# Designing a nanobody against a Sphingorhabdus DUF6916 protein

The target is a DUF6916 family protein from Sphingorhabdus sp., or possibly one domain of it.

Target sequence: MSDSEIPFRPMLLEEFTPLLGRVFSADCEPKAAEISLVEAYPLRENAYANRPPFMLIFHSSPEVFLVEGVYVLRCANWGPDRIAIAPIMAPANGMPGQYYQAVFS

Starting nanobody, 119 residues: QVQLVESGGGLVQAGGSLRLSCGASGTSIFILRLGWYRQASGKQRELVASIGIFGGTEYADSVKGRFTISRDNAKNTVYLQMNSLKPEDTAVYYCKAEVNRDGKLKDYWGQGTQVTVSS

A model of the two together, with the target as the first chain:
């Protein structure tokens, strides 16, 4: 399925917990970027949420830099699927490189 | 290598509180998750709580609402605040670190600290 044919879909935290520590491929130019899933955790629910909200954190090596946007991600048998990610500040004593969040609310 | 040193265990009456600490040290370590596991006599070691470098937490159902995990990334230290302690919380509590080394995840364990909750 081409990138233009991949619709947004609802996702659950449980899809990602088995993929912790794995490398995802993000479709981008001039070539796909590698980002690793380093955290996946629930966020506080509210009375009006249609699904349990959650957070994914990705990390890339220093030479990879992705701007905020929607990317087609792939990992083993997971995906391809569209996920919105945004860069965030690295934490103290974190691995060198870039960090990104994907918030599902 | 990575060394984990637990502290804060001891004897406490039911309903009481304890705070465990675990400091991690080593060269060129990047600790992705820190956590507490416990093992009671005759039982398998079980997860109590864990926390990621961005603060995502996981708790065993048996401790939700009573225990709070936190970490100080600058100090590579994890804490477990244990409130409303029950005799069934009696166990050796082990610190665990999930460390990224050369792109591979490795687990490191502390030697454990005894927590005893009297009725």

The site combines target strand residues, including V38 to Y41, I57 and Y99, with loop residues such as I88 and P91 to M95. Numbering runs sequentially along each chain and follows no antibody scheme.

All structures and effects on binding here come from computer prediction, and none is measured. Each design is built on the best so far, called the baseline, and compared with it. Mutations are always in the nanobody.

## 1. F54G

Q: F54 in CDR2 packs against the target's E39, I57, I88, P91 and Y99, and its backbone hydrogen-bonds to E39. What happens with F54G?

A: The modelled interaction gets far weaker, and the starting design remains the baseline. No reliable pose emerges. The ring probably anchors the nanobody in a largely hydrophobic pocket, which glycine would leave empty.

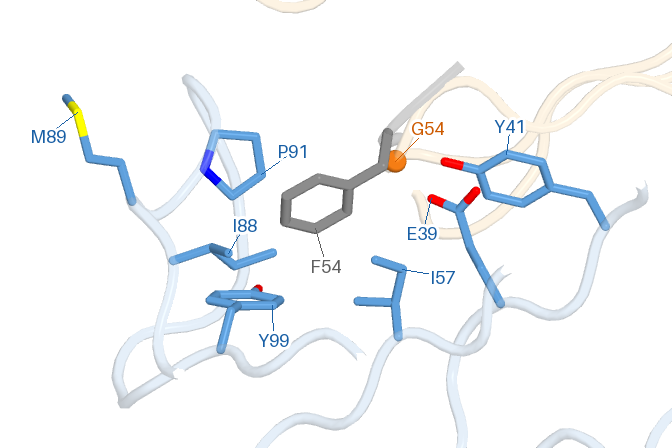
F54G overlaid on the earlier pose, with the old side chain gray, the new residue orange, and target residues including E39, I57, I88, P91 and Y99 blue. Here and below, any dashes link polar atoms that lie close in one sampled model; the discussion ignores those that don't recur across predictions.

## 2. L32F and D102G

Q: L32 in CDR1 rests on the target's M95, while D102 in CDR3 has no consistent target contact. How do L32F and D102G fare together?

A: This is a much poorer predicted binder, and both mutations are dropped. Its placement on the target is uncertain. A ring may crowd position 32, or glycine may loosen CDR3, but the pairing hides which matters.

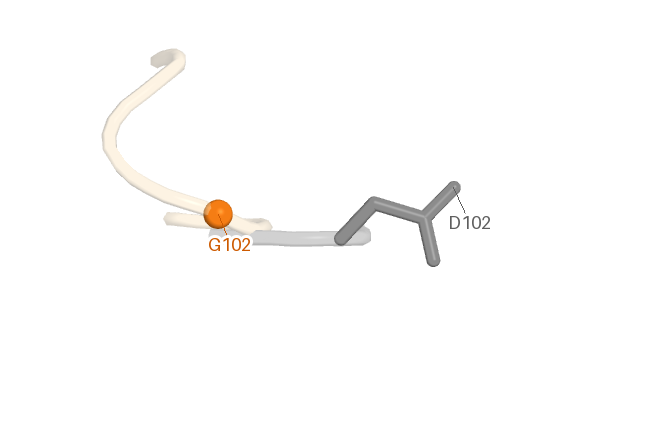
D102G overlaid on the earlier pose, with no target residue close enough to draw.

## 3. L105I

Q: L105 in CDR3 only grazes the target's G21. What does L105I do?

A: Predicted binding is about the same, so leucine stays. Isoleucine makes no lasting contact with the target, and such a marginal touch apparently costs little to lose.

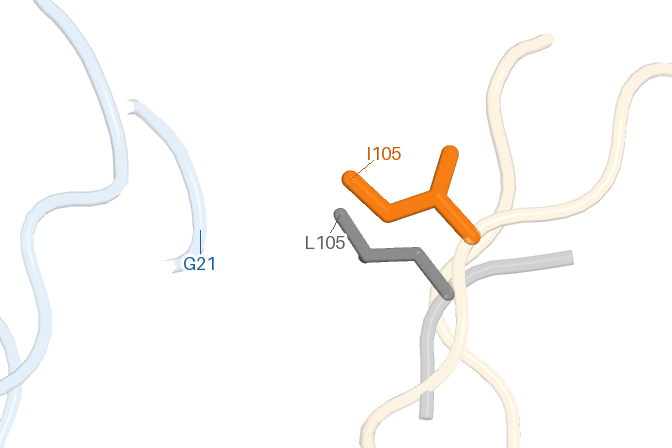
L105I beside the target's G21.

## 4. I53A

Q: I53 in CDR2 packs on the target's P91 and hydrogen-bonds through its backbone to E39. What comes of shortening it with I53A?

A: The design is predicted to bind more tightly and becomes the baseline. Alanine keeps both interactions, so the contacts alone do not explain the gain. A smaller side chain may let CDR2 settle more comfortably against the target.

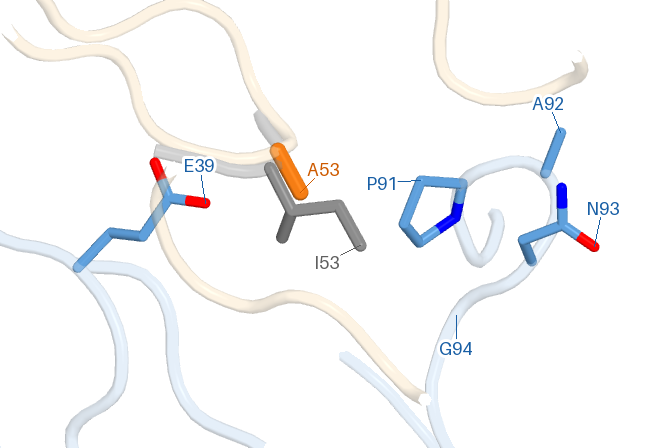
I53A with the target's E39 and P91 to G94.

## 5. F30G

Q: F30 in CDR1 lies across the target's G94, M95 and P96. How does the baseline respond to F30G?

A: The result is far inferior by the score, and F30 is retained. The prediction settles on no dependable pose. With the rest of the nanobody as it stands, the ring seems to supply needed grip on this target loop.

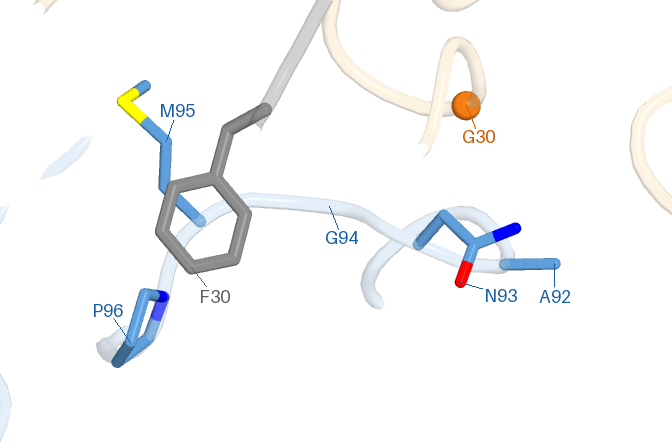
F30G overlaid on the earlier pose, near the target's A92 to P96.

## 6. G52W

Q: G52 in CDR2 just brushes the target's E39. What follows from G52W?

A: The modelled interaction gets stronger, and W52 joins A53 in the baseline. Tryptophan packs against the target's L20, E39 and Y41, although the nanobody's A53 loses its contact with P91. The broad indole ring likely covers nonpolar surface that glycine left bare.

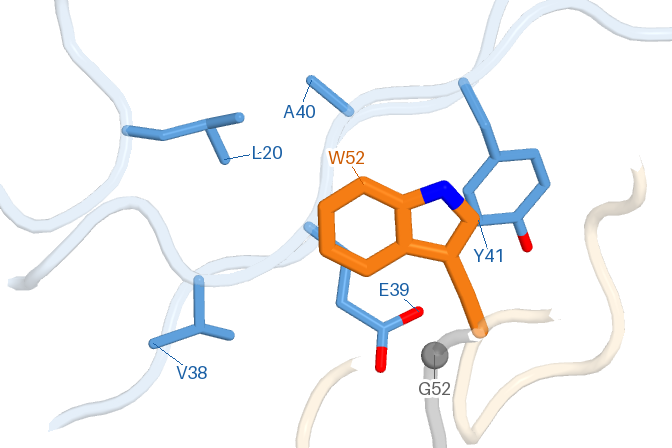
G52W with the target's L20 and V38 to Y41.

## 7. L32I and F54M

Q: L32 now lightly touches the target's V38, E39 and M95, and F54 fills the pocket lined by I57, I88, P91 and Y99. What about L32I with F54M?

A: The score is essentially level, and the baseline stands. I32 packs on the target's M95. M54 keeps the backbone bond and the packing on E39, I57, I88 and P91, but misses Y99. Long, flexible methionine plausibly stands in for much of the ring, though the two mutations could be offsetting each other.

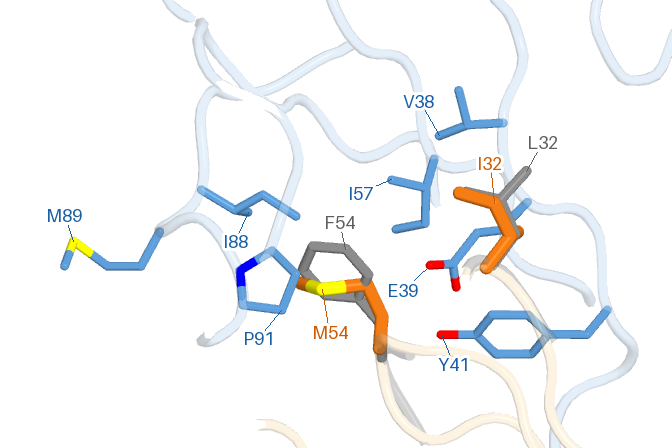
L32I and F54M among target residues including V38, E39, I57, I88 and P91.

## 8. N100I

Q: N100 in CDR3 sits against the target's M95. Does a hydrophobic replacement, N100I, change anything?

A: The design is predicted to bind about as tightly as before, and it is not adopted. Isoleucine meets the same methionine and gains no other partner, which suggests that this contact depends little on polarity.

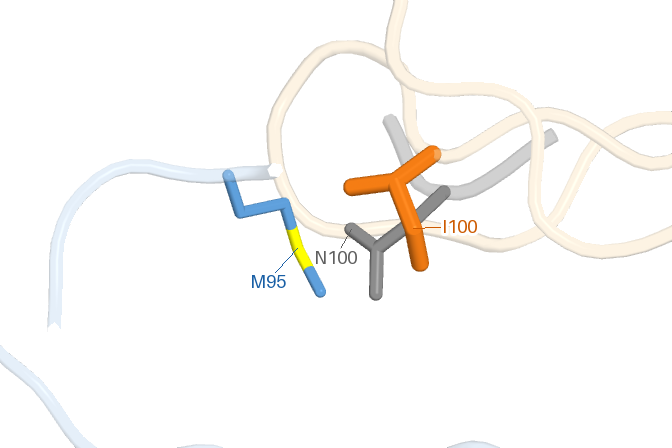
N100I next to the target's M95.

## 9. F54L

Q: The F54 ring touches the target's E39, I57, I88, P91 and Y99. How does F54L compare?

A: It is predicted to bind far more weakly, so F54 stays. Leucine keeps the backbone bond and the packing on E39, I57 and P91, and the nanobody's A53 regains P91, but I88 and Y99 are lost. Since methionine still reached I88, reach into the pocket appears to matter as well as hydrophobicity.

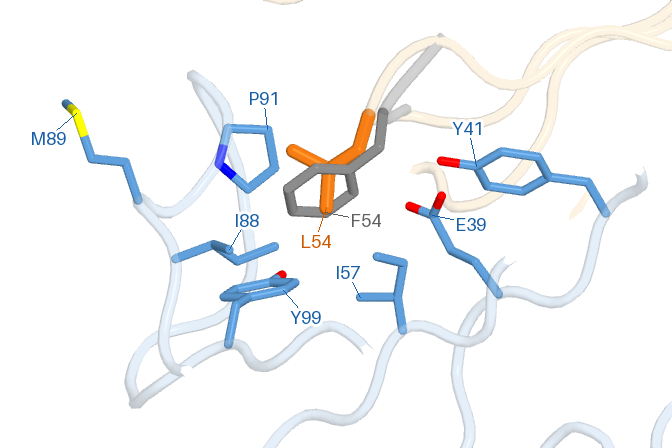
F54L amid the target's E39, I57, I88, P91 and Y99.

## 10. A53L

Q: A53 now engages the target only through its backbone bond to E39. What is the effect of A53L?

A: Leucine makes a poorer predicted binder, and alanine is kept. L53 reaches the target's P91 and the nanobody's L32 picks up V38, but F54 stops packing on E39. Extra bulk here may nudge the neighbouring anchor out of its best position.

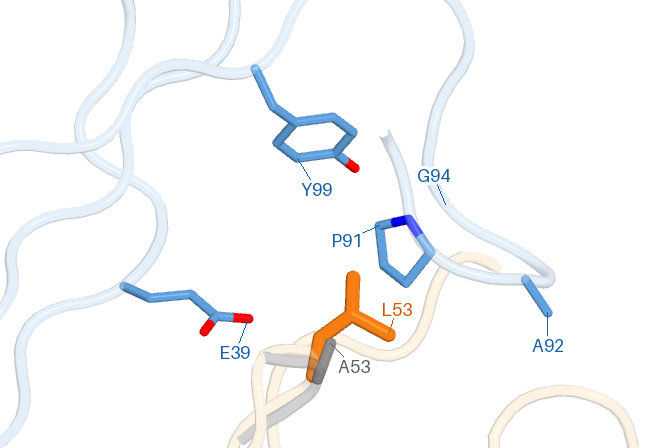
A53L near the target's E39, P91, A92, G94 and Y99.

## 11. A53K

Q: Starting again from A53 and its backbone bond to the target's E39, how does the long, positively charged side chain of A53K do?

A: The modelled interaction weakens, leaving the baseline as it is. Lysine keeps that bond, packs on the target's P91 and hydrogen-bonds to the backbone of N93. Isoleucine, leucine and lysine have each trailed alanine, which points to a preference for small size even when a larger residue adds contacts.

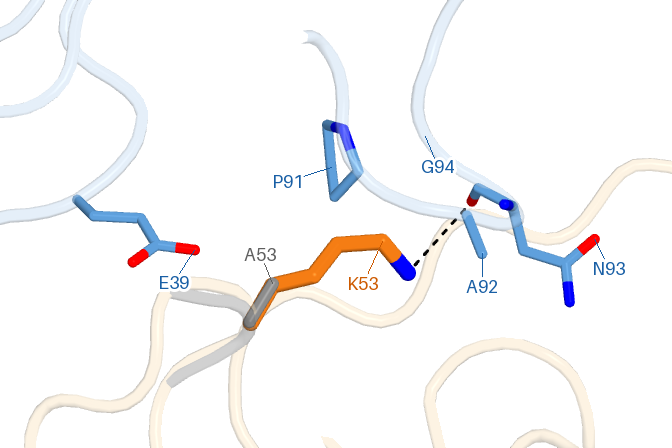
A53K with the target's E39 and P91 to G94.

## 12. F30I

Q: F30 covers the target's G94, M95 and P96. Where does F30I leave the design?

A: There is no real change in the score, and F30 remains. Isoleucine holds the target's G94 and M95 but not P96, and the nanobody's N100 loses M95. An aromatic ring therefore seems dispensable here in this baseline.

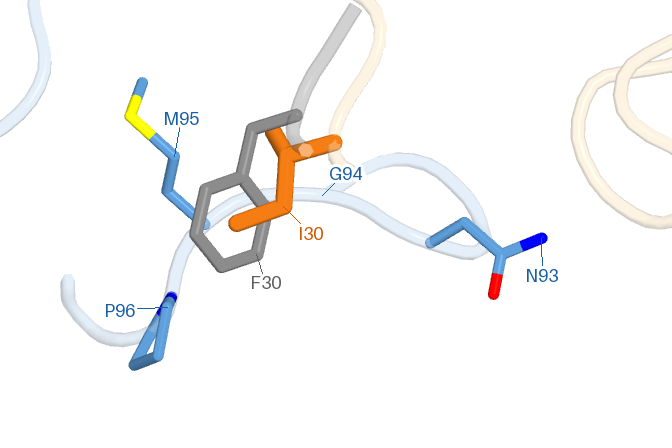
F30I against the target's N93 to P96.

## 13. G56W

Q: G56 in CDR2 makes only glancing contact with the target's Y41. What does G56W bring?

A: The design is a far poorer predicted binder and is set aside. It has no trustworthy pose from which to read contacts. Tryptophan may not fit, or the loop may need a backbone shape that glycine adopts most easily.

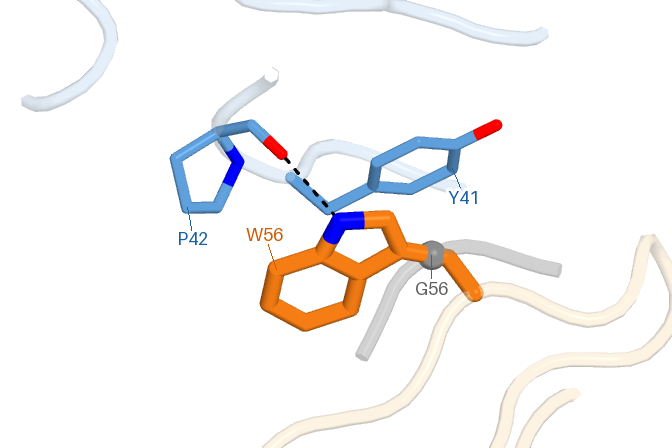
G56W near the target's Y41 and P42.

## 14. G56Y

Q: With G56 again just skimming the target's Y41, how does G56Y turn out?

A: Predicted binding is much weaker, so glycine stays. Tyrosine packs on the target's Y41 and P42, while the nanobody's W52 loses Y41. The two side chains may compete for that surface. Together with the tryptophan result, this suggests that position 56 has little tolerance for large rings.

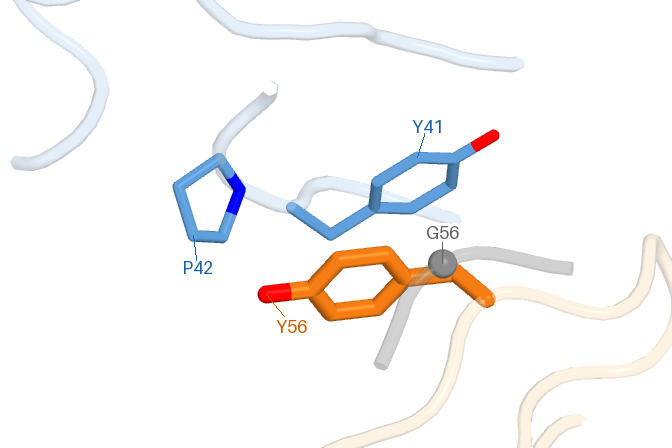
G56Y beside the target's Y41 and P42.

## 15. F54I

Q: F54 spans the target's pocket from E39 and I57 to I88, P91 and Y99. What happens with the beta-branched residue of F54I?

A: By the score it is far inferior, and the baseline is unchanged. Like leucine, isoleucine keeps the backbone bond and touches E39, I57 and P91 while missing I88 and Y99. The shared pattern supports the idea that these branched side chains are too short for the pocket.

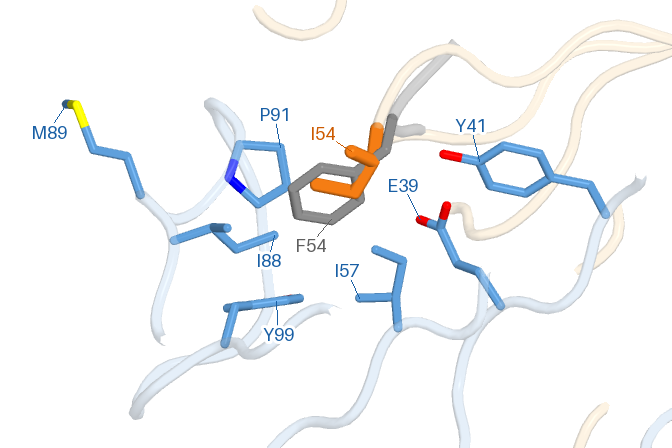
F54I among the target's E39, I57, I88, P91 and Y99.

## 16. L32H and F54H

Q: L32 sits at the fringe of the target's V38, E39 and M95, and F54 occupies the pocket by I57 and I88. How do L32H and F54H behave together?

A: The modelled interaction becomes far weaker, and neither is kept. No convincing pose is found. Histidine is smaller and more polar than phenylalanine and may suit the pocket badly, but the mutation at 32 could also be responsible.

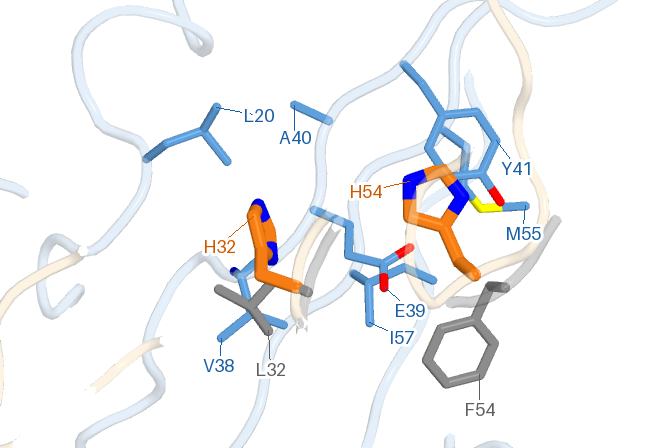
L32H and F54H overlaid on the earlier pose, with target residues including L20, V38 to Y41 and I57.

## 17. L32V

Q: L32 has only faint contacts with the target's V38, E39 and M95. What does L32V do on its own?

A: The nanobody is predicted to bind more weakly, and leucine is retained. Valine packs on the target's E39, but elsewhere the nanobody's F30 loses the target's P96, W52 loses L20 and N100 loses M95. Position 32 may help hold the surrounding loops in place, with valine too small for the job.

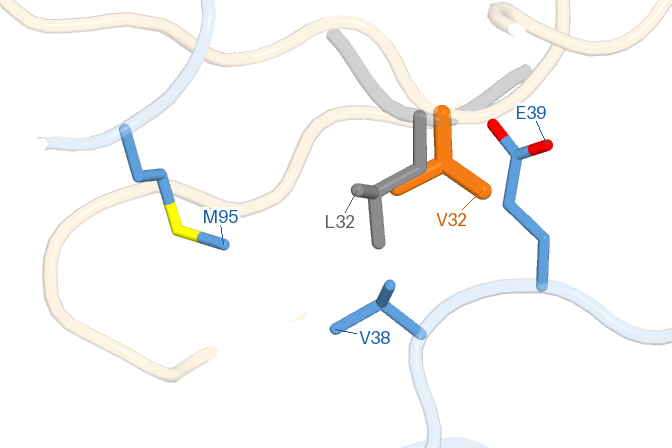
L32V with the target's V38, E39 and M95.

## 18. F30G and N100I

Q: F30 packs on the target's G94, M95 and P96, and N100 on M95. What results from combining F30G and N100I?

A: The pair is superior by the score and enters the baseline. G30 forms a backbone-to-backbone hydrogen bond with the target's N93, and I100 packs on V38. The nanobody's L32 also gains V38, A53 regains P91, and F54 adds a backbone bond to Y41.

Removing the ring may let the nanobody reseat, with isoleucine supplying hydrophobic contact on the strand. N100I alone made little difference, and F30G alone was very damaging before W52 was present. The gain thus seems to depend on context and cannot be assigned to either mutation alone.

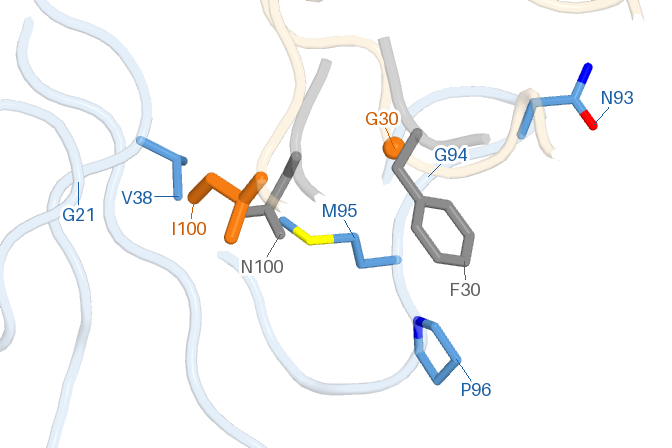
F30G and N100I with the target's G21, V38 and N93 to P96.

## 19. I29G

Q: I29 in CDR1 packs on the target's N93. What is the outcome of I29G?

A: The modelled interaction holds roughly steady, and I29 stays. Glycine only skims the target's N93 and G94, while the nanobody's I100 gains M95. The lost packing may be minor, or balanced by the new contact.

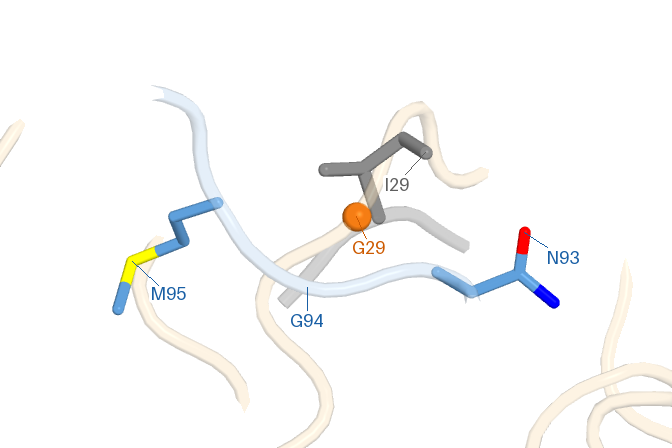
I29G near the target's N93, G94 and M95.

## What the target wants from a binder

The best design overall is design 18, carrying F30G, G52W, I53A and N100I. It is a far better predicted binder than the start, and its interface is modelled with confidence.

Final sequence: QVQLVESGGGLVQAGGSLRLSCGASGTSIGILRLGWYRQASGKQRELVASIWAFGGTEYADSVKGRFTISRDNAKNTVYLQMNSLKPEDTAVYYCKAEVIRDGKLKDYWGQGTQVTVSS

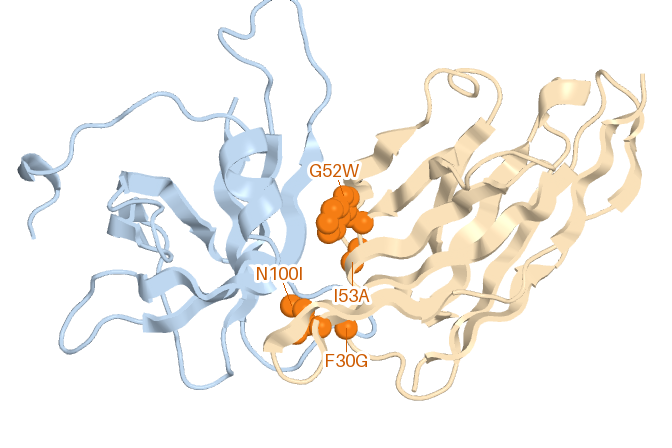
The final complex, with the target pale blue, the nanobody pale orange and the side chains that differ from the start as orange spheres.

The predictions favor an interface centred on CDR2. Position 54 needs a hydrophobic side chain that reaches the target's I88. Phenylalanine also reaches Y99, and methionine is tolerated in the one pairing tried. Tryptophan suits position 52, covering the target's L20, E39 and Y41, and small alanine suits 53. The backbones of 53 and 54 bond to the target's E39, and that of 54 also to Y41.

Around this core, the predictions favor glycine at 30 together with isoleucine at 100, and leucine kept at 32. The target's V38 then receives hydrophobic packing, while its N93 takes backbone bonds from the nanobody's G30 and framework residues N73 and A74.

The predictions argue against glycine, leucine or isoleucine at 54, long or bulky residues at 53, large rings at 56 and valine at 32. They also warn against stripping the side chain from position 30 without support elsewhere, and against assuming that an added contact makes a better design.